Substitutions in a minibinder against a DUF2922 domain-containing protein

The target is a DUF2922 domain-containing protein: MPTTKTLRLTFVTSDNKKASINVPEAAGDLEEVQVRDAMDKIANANVFERKGVDLYTKAQSAQYIERTTTSVFNDSKSM

The starting binder: SNALPAVKIKKGDPKRVRRMARKMLKQQGVSPEEAKKEAKKIQLDVNGDDEGSEEYPLILYFLYAVLYSLIHKINQ

The two are predicted to dock like this:
């Protein structure tokens, strides 16, 4: 089973806020240069906006996110 | 009666965005059908606004094309 994680790519918007792209099932051991290269391609394209604000103008950060769900209670009995 | 699209392609040039995405995917050997299916997994997190725009599928398609190498790097 391949090891995958959610990779969150965070950019600076043109109004100096944050916009993120979440990539589920990203490779779990990416190097900084690989991630920066992909984010730079998105920023250089600069083709997306929301309500007049350019969303992905500059790479700011990238982080892996792992979610752990621990059941405390589950009454699903229709099986 | 729906709200305006949350994320748009600037200057309304979706043909250019689609062409760029197809070129990248072709160079990587990825079928358009696979790309469209997998692109739906990408999530945009921009202040919690709606996601239901006509351009949203194309936006995800382009992003998948750019991010493909990050998704599949570990198959070595």
């Amino acid at each position: 089973m391949p090891t995958t994680k959610t990779l969150r790519l965070t950019f600076v918007t043109s109004d100096n806020k944050k916009a993120s792209i979440n990539v589920p099932e990203a490779a779990g051991d990416l190097e900084e240069v690989q991630v920066r290269d992909a984010m730079d391609k998105i920023a250089n394209a600069n083709v997306f906006e929301r309500k007049g604000v350019d969303l992905y103008t500059k790479a700011q950060s990238a982080q892996y996110i792992e979610r752990t769900t621990t059941s405390v209670f589950n009454d699903s009995k229709s099986m | 009666s729906n709200a305006l699209p949350a994320v748009k392609i600037k200057k309304g040039d979706p043909k250019r965005v689609r062409r760029m995405a197809r070129k990248m995917l072709k160079q990587q050997g990825v079928s358009p059908e696979e790309a469209k299916k997998e692109a739906k997994k990408i999530q945009l997190d921009v202040n919690g606004d709606d996601e239901g725009s006509e351009e949203y599928p194309l936006i995800l398609y382009f992003l998948y094309a750019v991010l493909y190498s990050l998704i599949h790097k570990i198959n070595q």

All structures and effects on binding described here are computed predictions, not measurements.

Round 1. Changing the binder's D to L at position 49, L to I at 63 and I to V at 71 is predicted to reduce affinity. In helix 3, I63 keeps target I21 and F48 but loses I42, while the shorter V71 only grazes target V23. Loop residue L49 gains little. Looser hydrophobic packing is the likely cost, and the starting design remains the parent sequence.

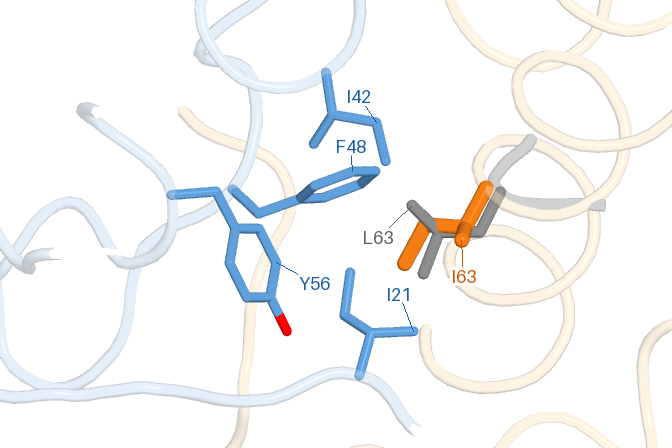
L to I at position 63, with the old side chain gray, the new one orange, and target I21, I42, F48 and Y56 blue. The close-ups each come from a single predicted structure, whose polar contacts are dashed; the text counts only contacts that most of the models share.

Round 2. Introduced together, D to Q at position 13 and D to T at 49 improve predicted binding. Q13 in helix 1 rests against target V47, where aspartate makes no lasting contact, so a longer, neutral side chain may suit this nonpolar spot. Position 49 stays off the target, though an indirect contribution is possible. Both substitutions enter the parent sequence.

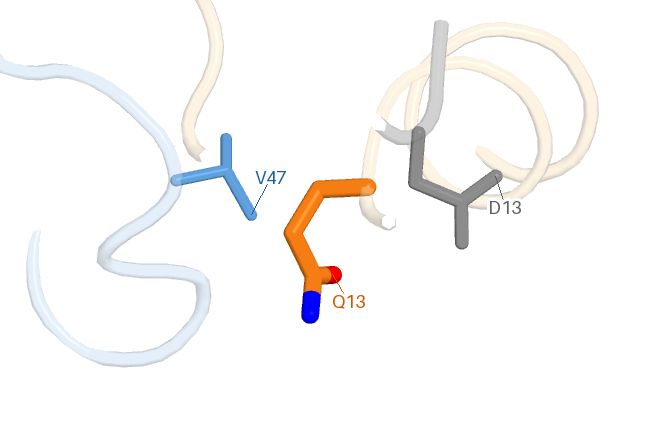
D to Q at position 13, with target V47.

Round 3. Here the substitutions are M to R at position 24 and F to Y at 62, and modelled binding is essentially unaffected. Y62 in helix 3 keeps target F48 but loses A45, and R24 in helix 1 brings a positive charge near target K41. Both seem tolerated, but neither is kept.

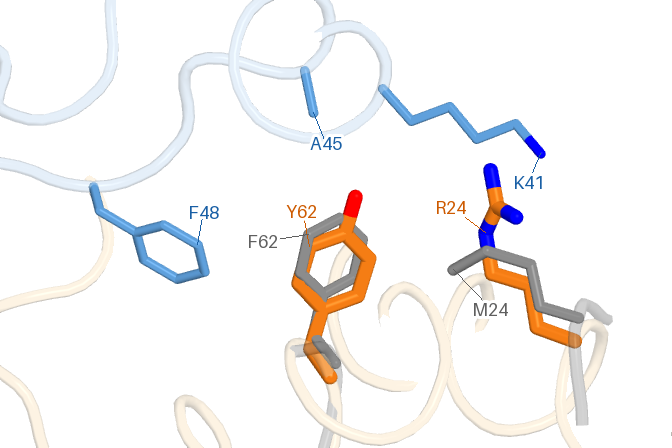
F to Y at position 62 and M to R at 24, with target K41, A45 and F48.

Round 4. Per the model, A to N at position 6, I to M at 9 and L to K at 70 severely impair recognition. The loop substitutions at 6 and 9 preserve their contacts. L70 in helix 3, however, nestles among target L30, Q34, V35 and A38, with a backbone hydrogen bond to A27. Lysine retains only A38, pairing with target D37 but approaching the like-charged K41. The salt bridge probably cannot repay the lost packing, and the parent sequence stands.

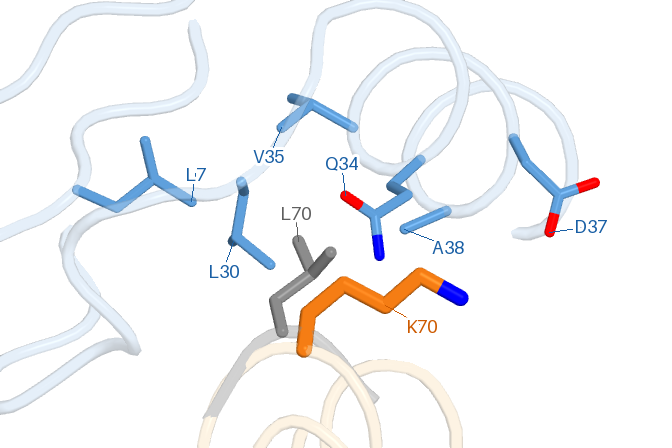
L to K at position 70, with target L30, Q34, V35, D37 and A38.

Round 5. After I to M at position 42, L to K at 70 and K to R at 73, computed binding deteriorates. K70 again gives up leucine's packing, and R73 leaves target L30. Beside M42, the binder's loop loses its backbone hydrogen bonds to target S20 and N22. Either region could be responsible, and the set is dropped.

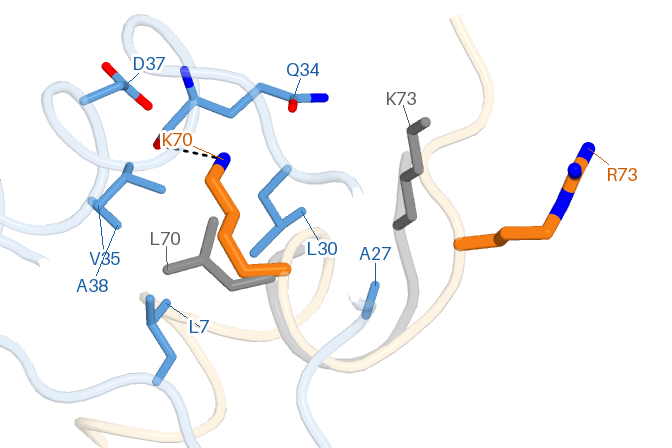
L to K at position 70 and K to R at 73, with target A27, L30, Q34 and D37.

Round 6. The thing to know about A to M at position 6 with L to V at 70 is that the predicted interaction hardly changes. Position 6 stays peripheral. V70 loses packing against target Q34, V35 and A38 but holds L30 and the bond to A27, suggesting that a smaller aliphatic residue suffices. The parent sequence is retained.

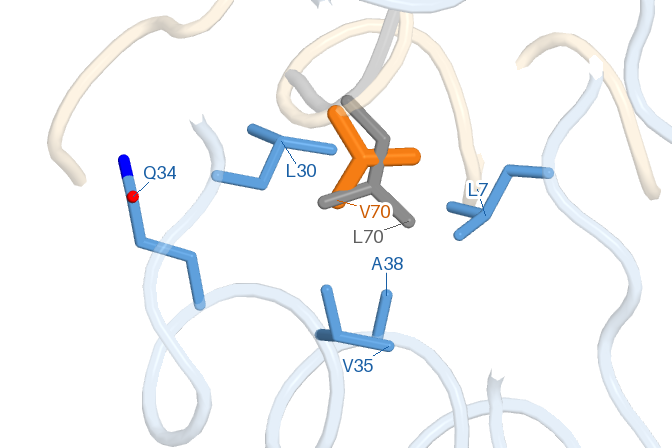
L to V at position 70, with target L30, Q34, V35 and A38.

Round 7. Relative to the parent sequence, P to V at position 5, Q to L at 43 and L to P at 63 are predicted to reduce affinity sharply. L43 adds packing against target N22 and P24, but V5 loses target K51, P63 loses target I21 and I42, and binder D45 releases target S20. Proline, lacking an amide hydrogen, may also distort helix 3. None is kept.

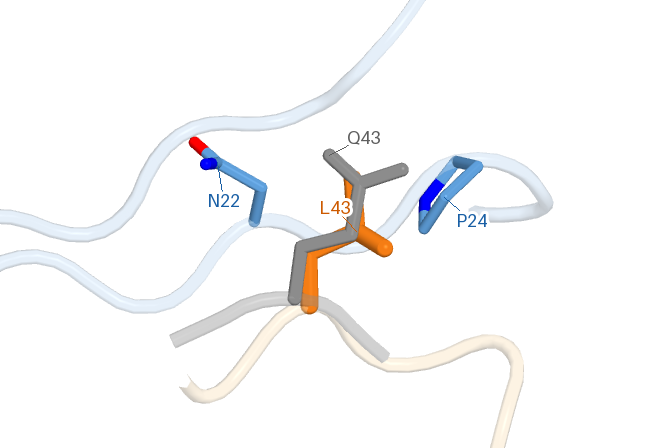
Q to L at position 43, with target N22 and P24.

Round 8. In this binder, V to K at position 46, P to G at 57 and K to G at 73 are an improvement for predicted binding. The substituted residues' contacts do not explain it: K46 loses target R50, G73 only brushes target A27 and L30, and position 57 stays off the interface. Removing proline may let helix 3 settle, since binder I71 gains a backbone hydrogen bond to target A27. Binder P5 also picks up target R50. All three substitutions join the parent sequence.

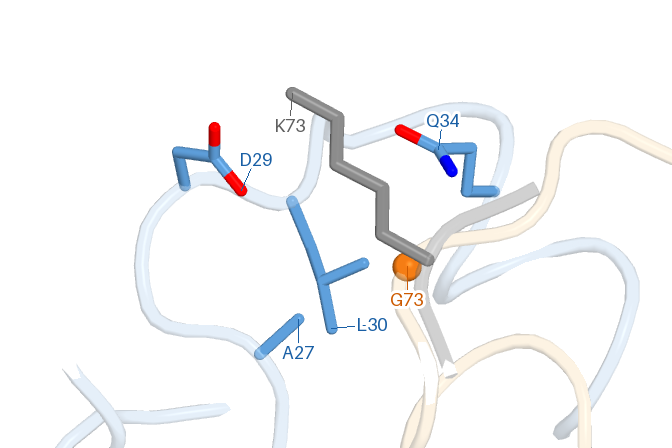
K to G at position 73, with target A27, D29, L30 and Q34.

Round 9. Next come K to L at positions 8 and 10 and I to L at 42, and modelled binding is greatly diminished. Loop residue K10 hydrogen-bonds to target N46 and V47, lies along E49 and forms a salt bridge with D54, whereas L10 merely contacts target F48. The backbone bond to target E49 moves from binder position 8 to 9, suggesting that the loop slips without its lysine anchor. L42 gains target V23, but the set is discarded.

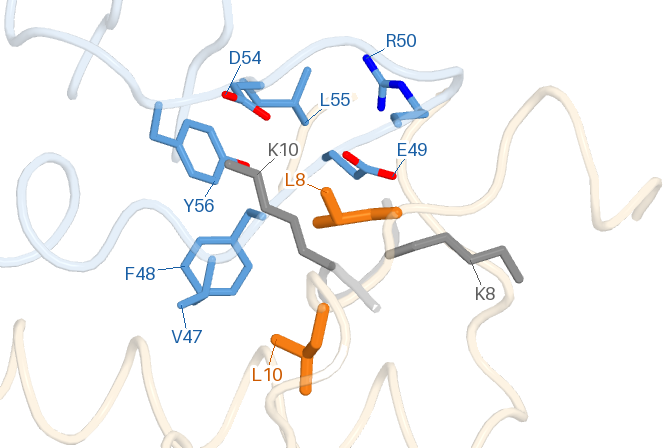
K to L at positions 10 and 8, with target V47, F48, E49, D54 and L55.

Round 10. Per the model, A to L at position 6 and K to D at 15 probably leave recognition intact. Position 6 still only skims target E49 and R50, and position 15 in helix 1 has no stable target contact, which may explain why charge reversal is tolerated. Neither is carried forward.

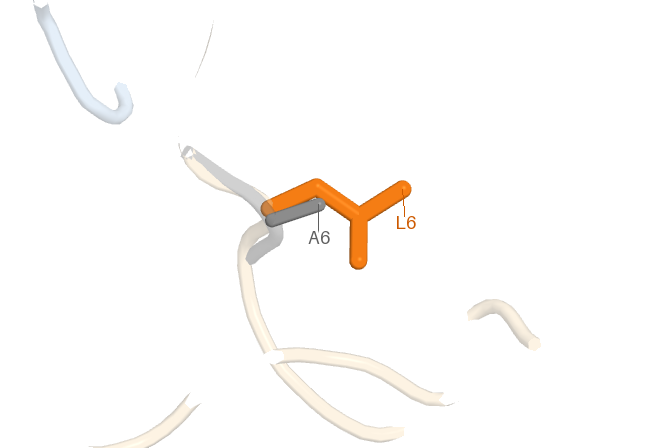
A to L at position 6, with no target residue near enough to draw.

Round 11. After Q to K at position 43 and K to Q at 46, computed binding remains comparable. Position 43 bonds to target N22 through its backbone, which lysine supplies equally well, and position 46 stays free of the target. The parent sequence is unchanged.

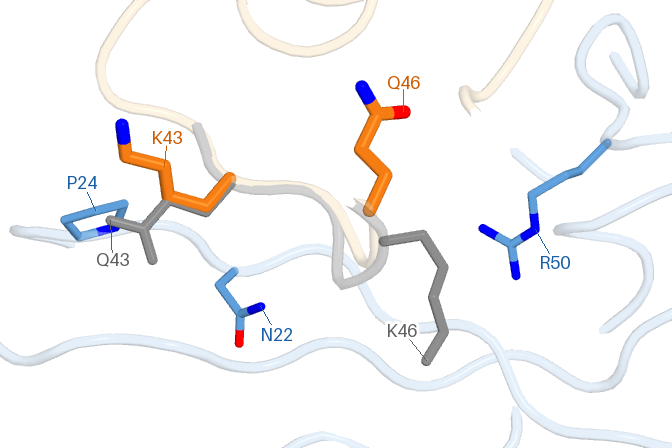
Q to K at position 43 and K to Q at 46, with target N22, P24 and R50.

Round 12. Changing K to R at position 8 and I to L at 74 leaves the predicted interaction about as strong. R8 preserves both the positive charge and the backbone bond to target E49. L74, just beyond helix 3, adds a backbone hydrogen bond to target Q34 without evident benefit. Neither is adopted.

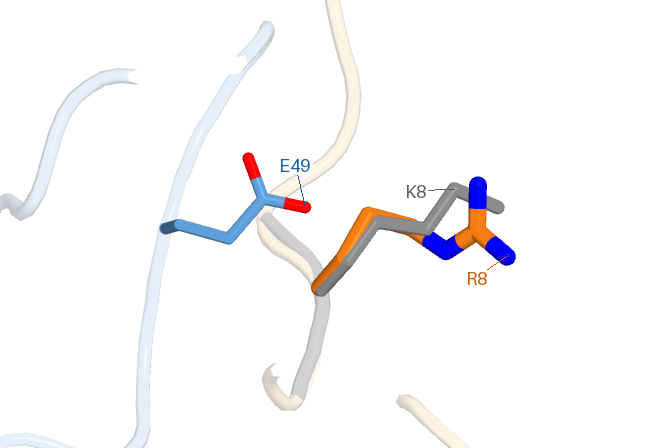
K to R at position 8, with target E49.

Round 13. Pairing K to R at position 8 with I to V at 59 is predicted to preserve affinity. R8 behaves as before, and V59 in helix 3 still reaches target F48, so isoleucine's extra carbon appears dispensable. Binder V7 gains target F48, while binder R16 loses its bond to target A45. The parent sequence stays.

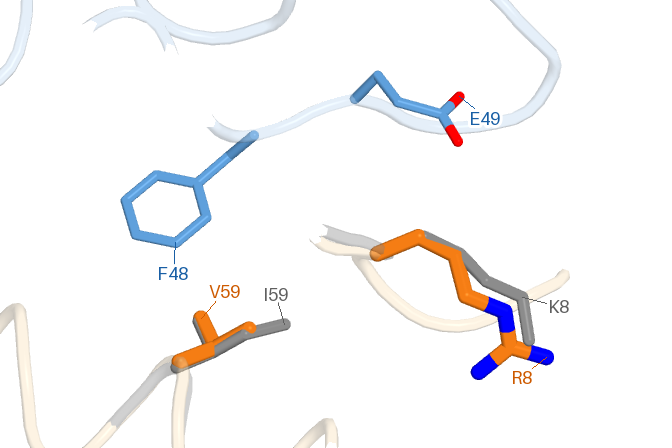
K to R at position 8 and I to V at 59, with target F48 and E49.

Round 14. Introduced together, I to H at position 42, L to T at 44 and L to Y at 70 are a major setback for predicted binding. The variant cannot be placed reliably, so its contacts are unknown. Tyrosine may be too bulky for the L70 site, and threonine may cover target I21 less well than L44 does. All three are dropped.

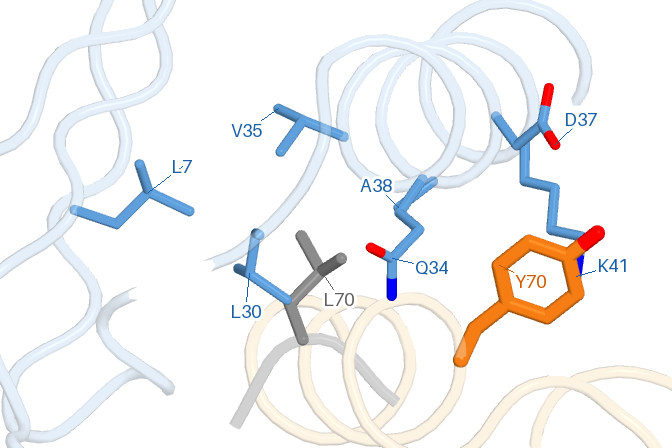
L to Y at position 70, with the variant overlaid on the parent's pose beside target L30, Q34, V35 and A38.

Round 15. This round examines Q to T at position 43, F to L at 62 and L to G at 70, and modelled binding falls steeply. T43 still bonds to target N22 and L62 still meets target F48, but G70 makes only glancing contact with target A27 and L30. Vacating the leucine site is the likeliest cause, perhaps with fraying of the helix. The parent sequence stands.

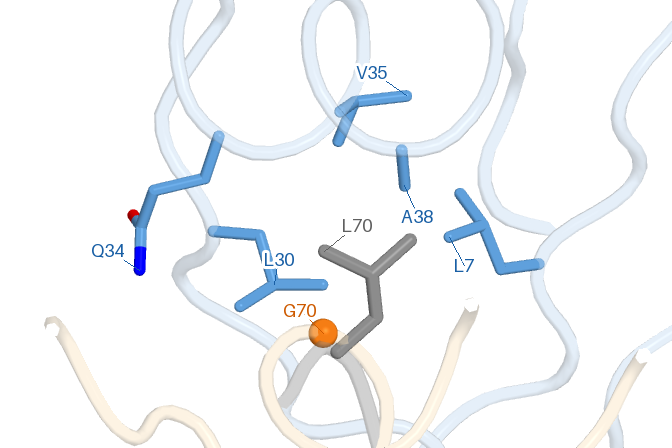
L to G at position 70, with target L30, Q34, V35 and A38.

Round 16. Per the model, K to E at position 8, L to A at 44 and I to V at 59 probably impair recognition. V59 is tolerated in round 13, which points to the other two. E8 keeps its backbone bond but puts a negative charge beside target E49, and A44 loses leucine's packing against target I21. None is retained.

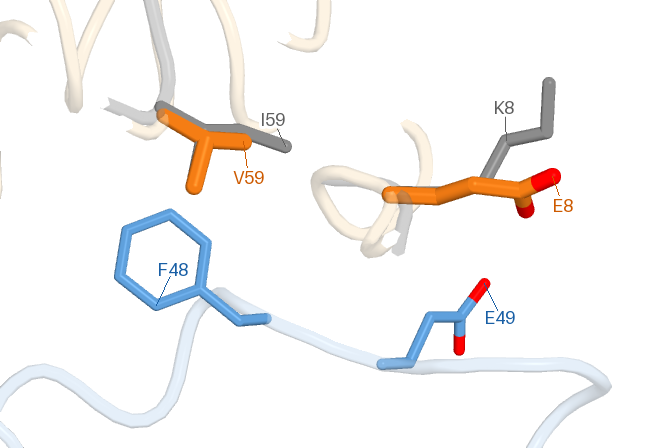
K to E at position 8 and I to V at 59, with target F48 and E49.

Round 17. After K to L at position 10, Q to L at 43 and I to R at 59, computed binding deteriorates badly. L10 contacts target V47 but again forfeits lysine's polar network, and a new salt bridge from binder K11 to target D54 apparently cannot compensate. R59 keeps target F48 but may be repelled by R50, while L43 remains bonded to target N22. The set is dropped.

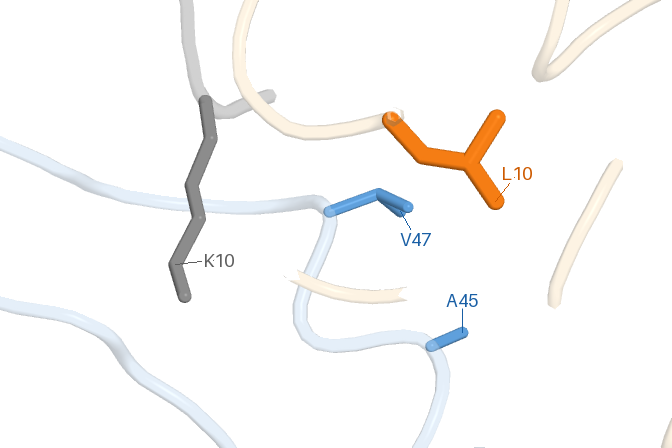
K to L at position 10, with the parent overlaid on the new pose beside target A45 and V47.

The best design combines the substitutions of rounds 2 and 8 (Q13, K46, T49, G57 and G73) and is predicted to bind far better than the start: SNALPAVKIKKGQPKRVRRMARKMLKQQGVSPEEAKKEAKKIQLDKNGTDEGSEEYGLILYFLYAVLYSLIHGINQ

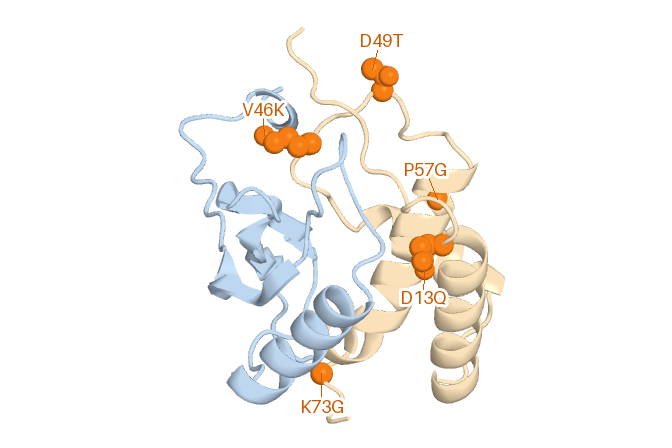
The final complex, with the target pale blue, the binder pale orange and side chains that differ from the start as orange spheres.

The predictions favor three features, though every round combines substitutions, so individual roles are inferred. The first is a hydrophobic face on helix 3: isoleucine or valine at 59 and an aromatic residue at 62 against target F48; L63, V66 and L67 around target I42; and leucine or valine at 70 against target L30. The second is lysine at binder position 10, reaching target N46 and D54, supported by lysine or arginine at 8 and probably by Q13 against target V47. The third is backbone pairing from binder positions 43 and 45 to target N22 and S20, with binder L44 covering target I21.

Binder positions 6, 15 and 43 appear more permissive. The predictions argue against replacing K10 with leucine, shrinking L44, putting proline at 63, using lysine, glycine or tyrosine at 70, or placing like charges beside target E49 and R50.